# An antibody interface with the sulfur carrier protein ThiS

The starting design is an antibody Fv that lies across the strands and C-terminal tail of the bacterial sulfur carrier protein ThiS, making most of its contacts through the heavy chain. All structures and changes in binding described here are computed, not measured.

Target: MRISVNGETHDVKEQTTIAQLLSELGKNPKFLAVERNRELIPRAKHSDCALEEGDELEIVTLVGGG

Starting design: VH: QVQLQESGPGLVKPSETLSLTCTVSGGSIDVEELYWGWIRQPPGKGLEWIGSIFHREITEYNPSLKSRVTISVDTSKNQFSLKMNSMTAADTAVYYCARAYIQEDPDTGIIYAGWMDYWGQGTLVTVSS VL: QSALTQPPSVSGAPGQRVAISCTGSSANSGGSFVVHWYQQLPRTAPKLLIYGNNKRPSGVPDRFSGSQSGTSASLVITGLQPEDEADYFCQSYDKSLRAVVFGTGTKVTVL

In silico complex, binder last:
């Protein structure tokens, strides 16, 4: 299924969760926030949030904001 | 959709304590990525940050107000609150609650309140006898 | 508490470009200067316009842009519209005070 991550197309397996996507991208969830379709999905919910076709994800970096 | 709403008295007598509550709907307050903040604006003037609370454990306060400000969280009600002691006429302002993303300073490792993506509509607090 | 300095007002005709500066004091020069911008329409709460110097949240028109250099930041509005008439505030973090700080505010007038 096809999703968008920071404006770029990504193909993921059906039933992929946000936690699984971040692992596939090599991202440490401690240093970022994830918005799905303009809604913050808390880190505690990343393993329970299955992605759907056409989802728009924004991965927001929290480190280096200074 | 996340919404924030301030509640509390609109009139406070001099020397008394202001107590305001912010109710958060459309999202949980118990979120590791977020700070919950209070900002005020005296009539016709600019914005002044009062303080913020991170994950109900860590508070930061405006140094000029720190001695008389307490911010707390009640996760069971999905609310956070402001108490400000010893109110004077100079404290008359519109009081806003806001949601902020955390940010980390790469030089010091300090976590602080960053940009504020949702604000309450504000509540006017007048300090008068 | 140090405030970020902004011009009190700027003005432009519809379709023109205006720029709003946000300048930190020398006390802010000891680290990275990251600025966020807010629009405040009359009698309303501030609304996030730009974060992290130059990022637009979803729903903010691309005629709003931000930049930063040194201890100074700028918000630029191109194609000025009547609905852009508002107060604009910058925000940063003062490392020496350990405090969130806002700019003094700029009133944009559309002629």
């Amino acid at each position: 299924m096809r999703i968008s991550v920071n404006g770029e197309t990504h193909d993921v397996k059906e039933q992929t969760t946000i936690a699984q996507l971040l692992s596939e991208l090599g991202k440490n969830p401690k240093f970022l926030a994830v918005e799905r379709n303009r809604e913050l999905i808390p880190r505690a919910k990343h393993s329970d949030c299955a992605l759907e076709e056409g989802d728009e994800l924004e991965i927001v970096t929290l480190v280096g904001g200074g | 959709q996340v919404q924030l709403q301030e509640s509390g008295p609109g009139l406070v007598k001099p020397s008394e304590t202001l107590s305001l509550t912010c109710t958060v709907s459309g999202g949980s307050i118990d979120v590791e990525e977020l700070y919950w903040g209070w900002i005020r604006q005296p009539p016709g003037k600019g914005l002044e940050w009062i303080g913020s609370i991170f994950h109900r454990e860590i508070t930061e306060y405006n140094p000029s107000l720190k001695s008389r400000v307490t911010i707390s969280v009640d996760t069971s009600k999905n609310q956070f609150s402001l108490k400000m002691n010893s109110m004077t006429a100079a404290d008359t302002a519109v009081y806003y609650c806001a949601r902020a993303y955390i940010q980390e300073d790469p030089d010091t490792g300090i976590i602080y309140a960053g940009w504020m993506d949702y604000w309450g509509q504000g509540t006017l607090v007048t300090v008068s006898s | 508490q140090s405030a970020l300095t902004q011009p009190p007002s700027v003005s432009g005709a519809p379709g023109q470009r205006v720029a709003i500066s946000c300048t930190g004091s020398s006390a802010n020069s000891g680290g990275s200067f990251v600025v966020h911008w807010y629009q405040q329409l009359p009698r309303t709460a501030p609304k996030l316009l730009i974060y992290g110097n130059n990022k637009r949240p979803s729903g903010v028109p691309d005629r709003f842009s931000g930049s930063q250099s040194g201890t100074s930041a700028s918000l630029v509005i191109t194609g000025l519209q009547p609905e852009d008439e508002a107060d604009y505030f910058c925000q940063s973090y003062d490392k020496s005070l350990r405090a969130v700080v806002f700019g003094t505010g700029t009133k944009v007038t559309v002629l």

Numbering runs sequentially along each chain. Antibody residues are marked heavy or light, and all others belong to ThiS.

Heavy CDR-H1 meets target L40, P42 and R43. In CDR-H3, heavy Y101 and W115 rest on the strands, while heavy residues 102 to 104 and 106 follow the tail from L62 to G65. Light V34 touches G65, and light S58 reaches R38. Each round alters the parent sequence, the best design so far, and is judged against it.

## CDR-H1 and the neighbouring loops

Round 1. Once heavy D30N, E32D, P106D and W115G are in the sequence, predicted affinity is far lower. The variant cannot be placed reliably on ThiS, so only the old contacts can guide an explanation. Heavy E32 forms a salt bridge with R43 that a shorter aspartate may struggle to reach, and glycine removes the ring covering V60. Heavy P106, against G64, is also lost, while heavy D30 has no lasting contact.

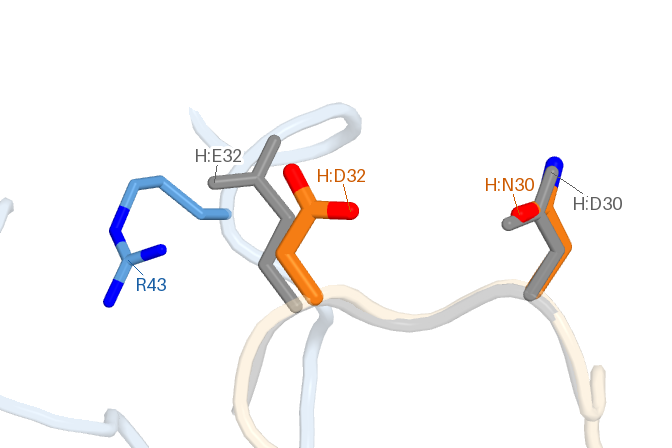
Heavy E32D and D30N near target R43, laid onto the parent's pose, with old side chains gray, new ones orange and target residues blue. Here and below, any dashes link polar atoms that lie close in one sampled model; the description keeps to bonds found in a majority of the models.

Round 2. If heavy L34F and light S58G are tested together, they should come out far behind the parent, and their binding position is uncertain. Phenylalanine may be too bulky where heavy L34 meets L40. Glycine lacks the hydroxyl that light S58 can offer R38.

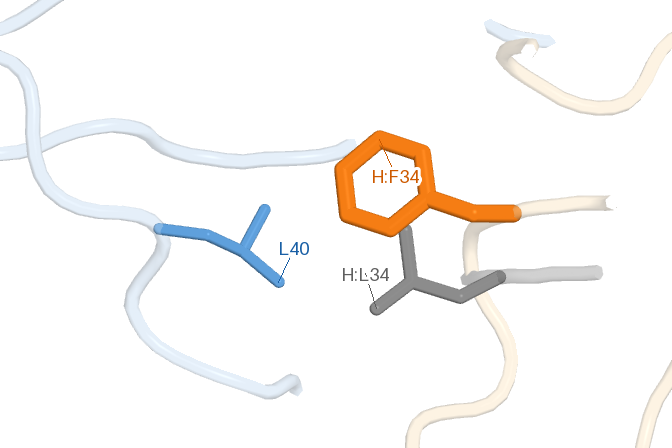
Heavy L34F beside target L40.

Round 3. Heavy Y101T with I102F makes predicted binding much weaker, leaving no dependable model of the complex. Heavy Y101 does two jobs, lying against A33, L40 and L62 while hydrogen bonding to E35. Threonine is probably too short for both, and the second substitution enlarges a side chain already touching L62.

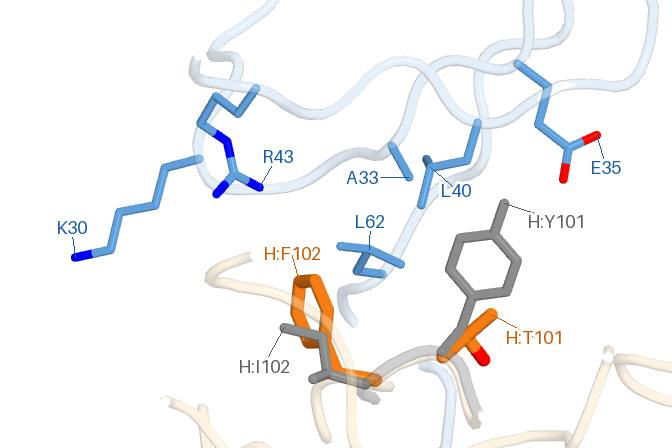
Heavy Y101T and I102F laid onto the parent's pose, with target A33, E35, L40 and L62 among the residues drawn.

Round 4. For heavy V31L, E57G, Q103F and P106D, the computed verdict is strongly detrimental. The set alters the contact of heavy V31 with P42, the hydrogen bond from heavy Q103 to the G65 backbone, and the fit of heavy P106 against G64. Heavy E57 has no regular partner. With the variant's placement unresolved, the cause cannot be singled out.

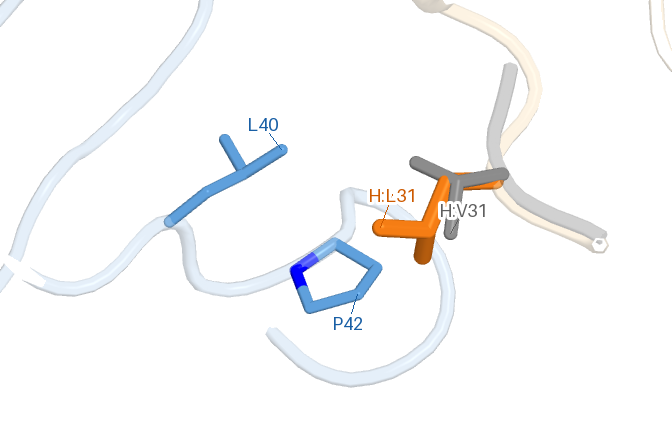
Heavy V31L near target L40 and P42, laid onto the parent's pose.

Round 5. With heavy V31L, E33D and Y112F and light V34E in place, affinity is expected to fall sharply. Again no clear binding mode emerges. Heavy E33 lies along P42 and R43 and hydrogen bonds to the R43 backbone, an arrangement that may need glutamate's full length. Light V34E brings charge to a nonpolar contact with G65, whereas heavy Y112 makes no persistent contact.

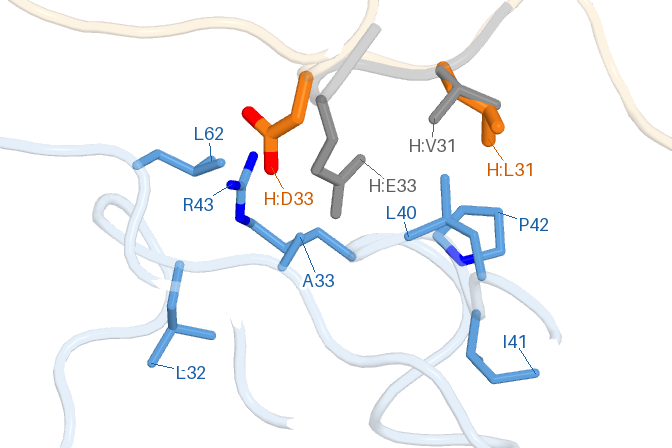
Heavy E33D and V31L laid onto the parent's pose, near target L40, P42, R43 and L62.

## CDR-H3 and the target's tail

Round 6. Heavy I102T and Q103D should finish well behind the parent, and the model does not settle on an orientation. Threonine offers L62 less nonpolar surface than isoleucine does. Aspartate, unlike glutamine, has no side-chain donor for a backbone carbonyl, and its charge may suit the uncharged stretch around G65 poorly.

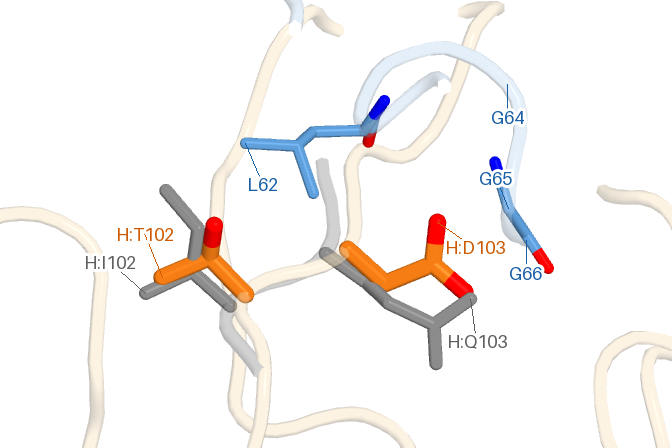
Heavy I102T and Q103D laid onto the parent's pose, beside target L62 and G64 to G66.

Round 7. Heavy P106N with W115M weakens predicted binding, and the complex is poorly defined. The parent sets proline against G64 and tryptophan against V60. Methionine is hydrophobic, but it may be a poor stand-in for a broad, rigid ring. Both positions also change in round 1, so their effects remain entangled.

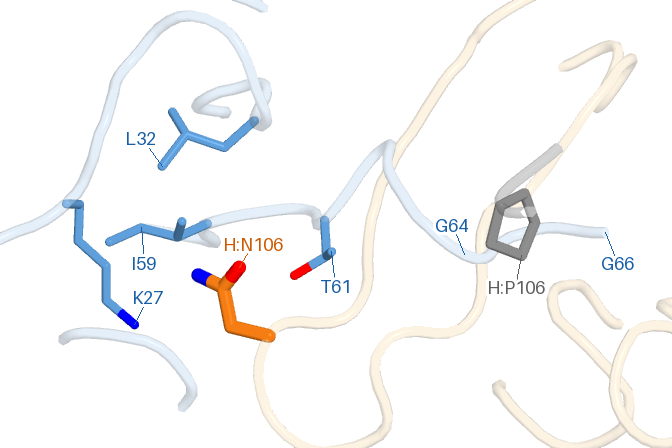
Heavy P106N laid onto the parent's pose, with target T61, G64 and G66 among the residues drawn.

Round 8. The computed verdict on heavy Y101L with light V34H is strongly unfavorable, with no trustworthy placement. Leucine keeps some of tyrosine's hydrophobic character but cannot hydrogen bond to E35. Histidine meanwhile puts a larger, polar group where light V34 touches G65.

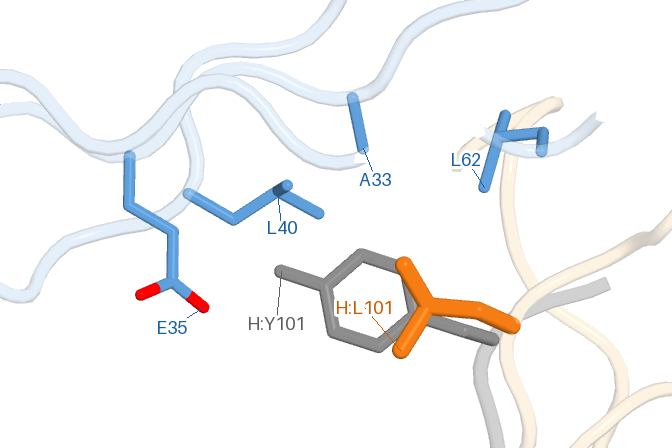
Heavy Y101L among target A33, E35, L40 and L62.

Round 9. Once heavy Q103F and P106Q are introduced, predicted affinity is higher. Heavy F103 trades the hydrogen bond to G65 for contact with L62, V63 and G64. Heavy Q106 touches V63 as well as G64 and forms a backbone hydrogen bond with G64, plausibly because it has the amide hydrogen that proline lacks. Heavy D107 gains a hydrogen bond to the G66 backbone, while light V34 leaves G65.

Q103F also appears in the unfavorable round 4, so its value may depend on the accompanying substitutions. This pair is carried forward.

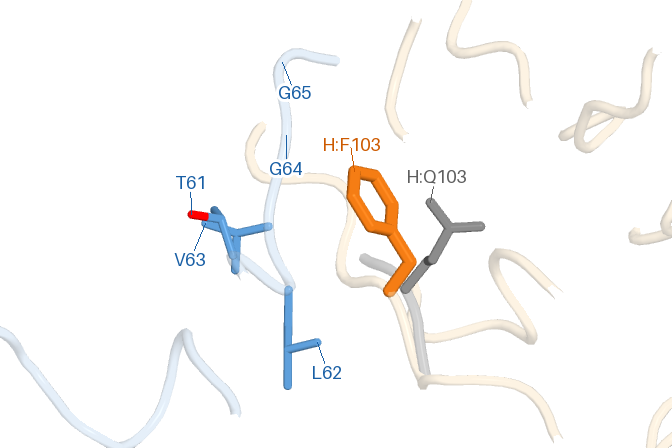
Heavy Q103F alongside target T61 to G65.

Round 10. If heavy E104Y and light S58R are added, the design should come out ahead of its parent. Heavy position 104 keeps its backbone hydrogen bonds with L62 and G64, and the new ring reaches F31, L62 and V63. Light R58 loses serine's hydrogen bond to R38 and puts a like charge near it, but gains a salt bridge with target E58. The additions appear to outweigh the repulsion, and both substitutions enter the parent sequence.

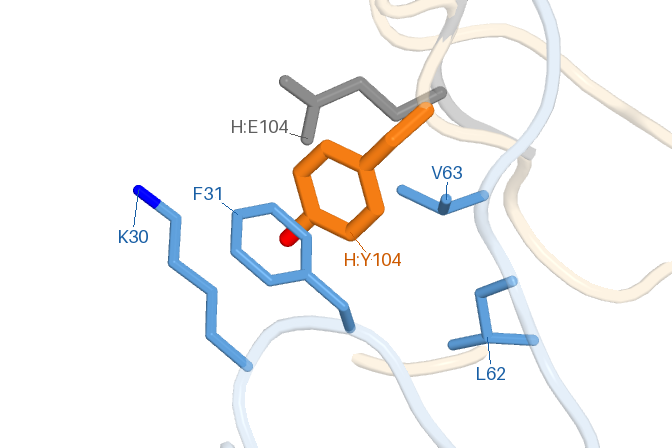
Heavy E104Y near target F31, L62 and V63.

Round 11. Heavy Q106Y with Y118W leaves predicted binding about the same. Heavy Y106 loses some contact with G64 but retains the backbone hydrogen bond and still touches V63, suggesting that the main chain matters most here. Heavy Y118 only grazes R38, so little is lost when tryptophan finds no partner. The parent is retained.

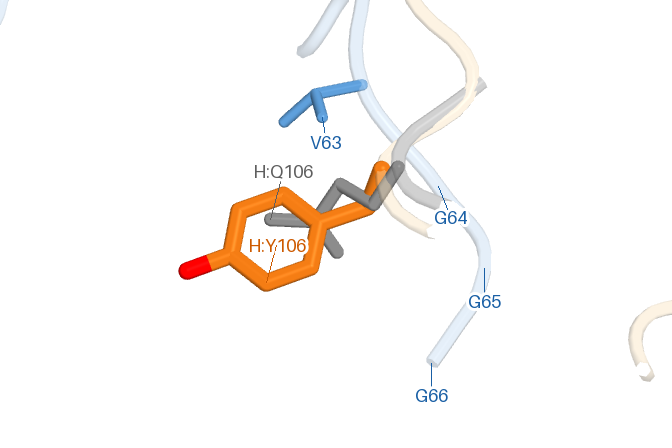
Heavy Q106Y beside target V63 to G66.

## The strands and their borders

Round 12. For heavy I102T and D117S with light S32L and R58S, the computed verdict is beneficial. Removing heavy D117 takes a negative charge away from E35, and heavy R99 now forms a salt bridge with that glutamate. Restoring light S58 ends the close approach of two arginines and exchanges the salt bridge to target E58 for a backbone hydrogen bond.

Light L32 lies against G64, where serine touched G65, and heavy Q106 reaches G66. Heavy T102 only brushes L62, so close contact there seems dispensable. Relief of charge repulsion is a plausible explanation, though no substitution is isolated. All four are kept.

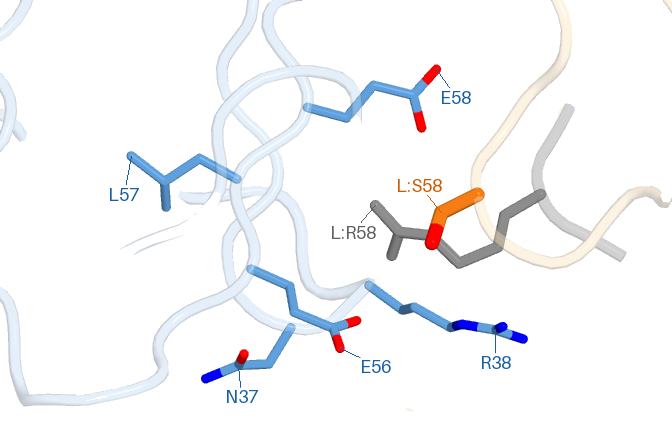
Light R58S near target R38 and E58.

Round 13. With heavy H55Y and Y104E in the sequence, affinity is predicted to rise. The contacts do not readily explain this. Heavy position 55 has no stable target contact before or after, and the restored heavy E104 gives up tyrosine's contacts with F31 and V63. Heavy E33 gains L62, while heavy Q106 loses G66. The backbone hydrogen bonds from heavy position 104 to L62 and G64 persist with either side chain. This variant becomes the parent.

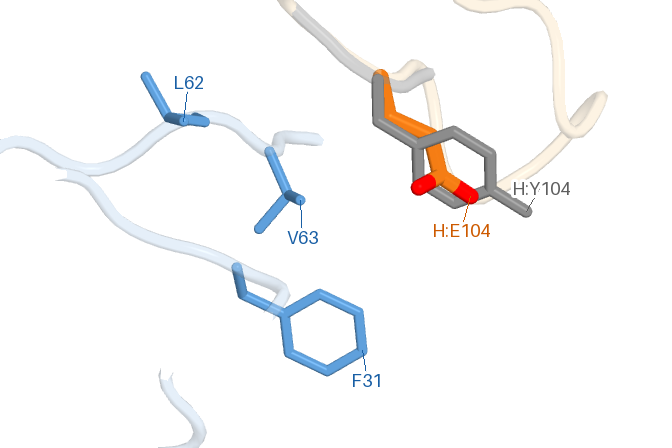
Heavy Y104E beside target F31, L62 and V63.

Round 14. Heavy R99K, Y101K, T102M and Q106W should fall far behind the parent, and their arrangement on ThiS is uncertain. Both partners of E35, heavy R99 and Y101, change at once. Lysine could pair with that acid, but is unlikely to replace a ring against A33, L40 and L62. The other two substitutions add bulk beside the tail.

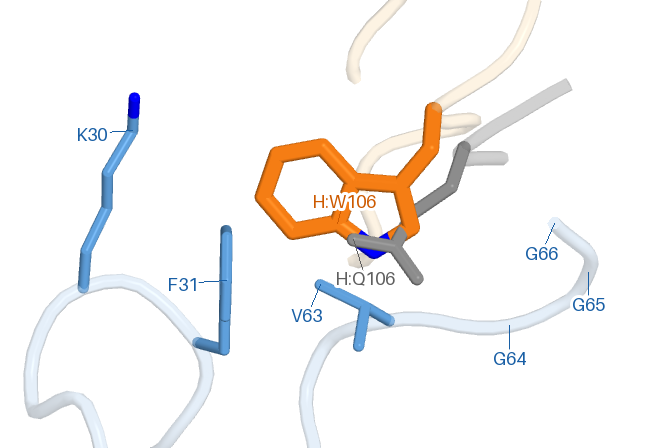
Heavy Q106W laid onto the parent's pose, near target F31 and V63 to G66.

Round 15. Heavy Y101E with light S58G makes predicted binding far weaker, with no convincing docked arrangement. Glutamate would bring a negative charge to a hydrophobic patch next to the acidic E35. Glycine removes the light S58 side chain, which in this parent touches R38 and hydrogen bonds to target E58.

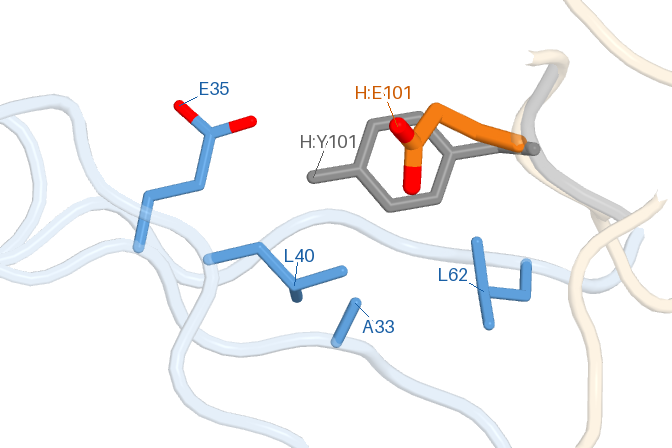
Heavy Y101E laid onto the parent's pose, among target A33, E35, L40 and L62.

## Around the terminal glycines

Round 16. The computed verdict on heavy F103Y and Q106P with light L32S and K55N is strongly detrimental. Heavy Y103 keeps phenylalanine's contacts and even adds a hydrogen bond to the G64 backbone. However, heavy P106 loses V63 and its own backbone bond to G64, light S32 no longer covers G64 and G65, and heavy D107 releases G65 and G66. Light position 55 makes no lasting contact either way. A looser hold on the tail is the likely cause.

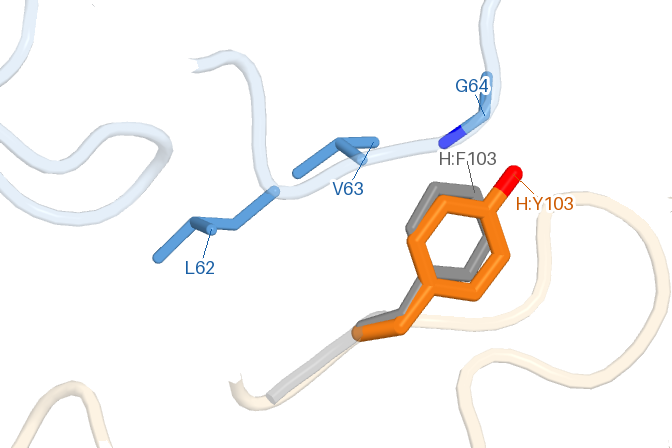
Heavy F103Y against target L62, V63 and G64.

Round 17. Once heavy Y35S, F103V and Q106D and light L32D are present, predicted affinity is much lower. Heavy V103 touches L62 and G65 but misses V63 and G64. Heavy D106 keeps only V63, so avoiding proline does not by itself secure the bond to G64. Light D32 leaves the tail, heavy D107 loses its contacts there, and heavy E32 no longer rests against R43.

New contacts from heavy W115 to G66 and light V34 to G65 apparently do not compensate. Neither residue at heavy position 35 engages the target consistently.

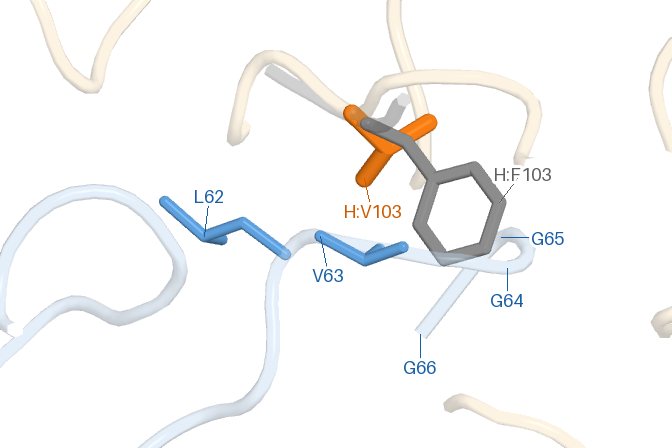
Heavy F103V beside target L62 to G66.

Round 18. If heavy E33D and F103Y are tested with light L32T and S58D, they should trail the parent by a wide margin. No reliable complex is obtained. Heavy E33 now spans A33, P42, R43 and L62, so shortening it risks several contacts. Light T32 offers the glycines less surface, and light D58 would put an acid beside target E58. The extra hydroxyl at heavy position 103 cannot be judged separately.

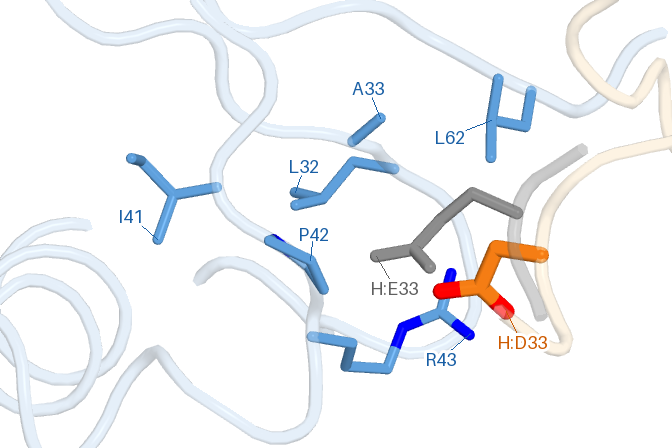
Heavy E33D laid onto the parent's pose, near target A33, P42, R43 and L62.

## What ThiS asks of a binder

The best design is the parent established in round 13. It is predicted to bind far better than the starting design, with a confidently modelled interface. Its net substitutions are heavy H55Y, I102T, Q103F, P106Q and D117S, and light S32L.

Final design: VH: QVQLQESGPGLVKPSETLSLTCTVSGGSIDVEELYWGWIRQPPGKGLEWIGSIFYREITEYNPSLKSRVTISVDTSKNQFSLKMNSMTAADTAVYYCARAYTFEDQDTGIIYAGWMSYWGQGTLVTVSS VL: QSALTQPPSVSGAPGQRVAISCTGSSANSGGLFVVHWYQQLPRTAPKLLIYGNNKRPSGVPDRFSGSQSGTSASLVITGLQPEDEADYFCQSYDKSLRAVVFGTGTKVTVL

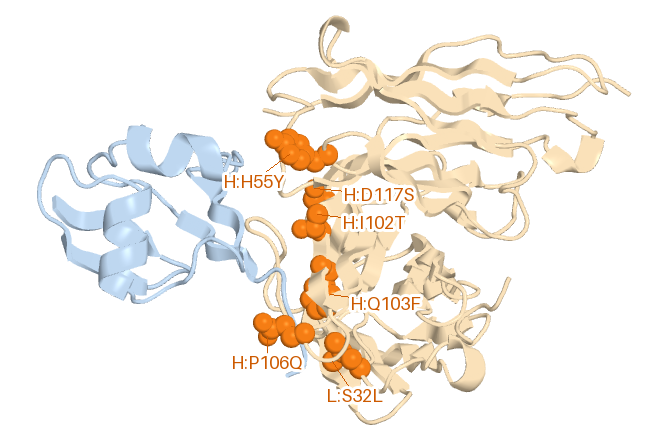
The final complex, with ThiS pale blue, the antibody pale orange and side chains that differ from the start as orange spheres.

Every round combines substitutions, so preferences at individual positions are inferences. On the strands, the predictions favor tyrosine at heavy 101, covering A33, L40 and L62 while bonding to E35, and tryptophan at heavy 115, against V60 and L62. They favor heavy R99 as a partner for E35, with neutral serine at heavy 117. Around L40, P42 and R43, they favor keeping the modest hydrophobic side chains of heavy V31 and L34 and the full-length glutamates at heavy 32 and 33.

Along the tail, the predictions favor nonpolar cover and backbone pairing. Heavy F103 and light L32 supply the cover, heavy E104 and glutamine or tyrosine at heavy 106 pair with the main chain, and heavy D107 holds G66. Near R38 and target E58, the favored design uses the small, polar light S58, with framework light Y51 also bonding to that glutamate and touching V60.

The predictions argue against replacing heavy Y101 or W115, shortening the CDR-H1 glutamates, putting glycine or aspartate at light 58, or returning proline to heavy 106. They also disfavor acids beside E35, and aspartate at heavy 103, heavy 106 or light 32, where the binder meets the tail.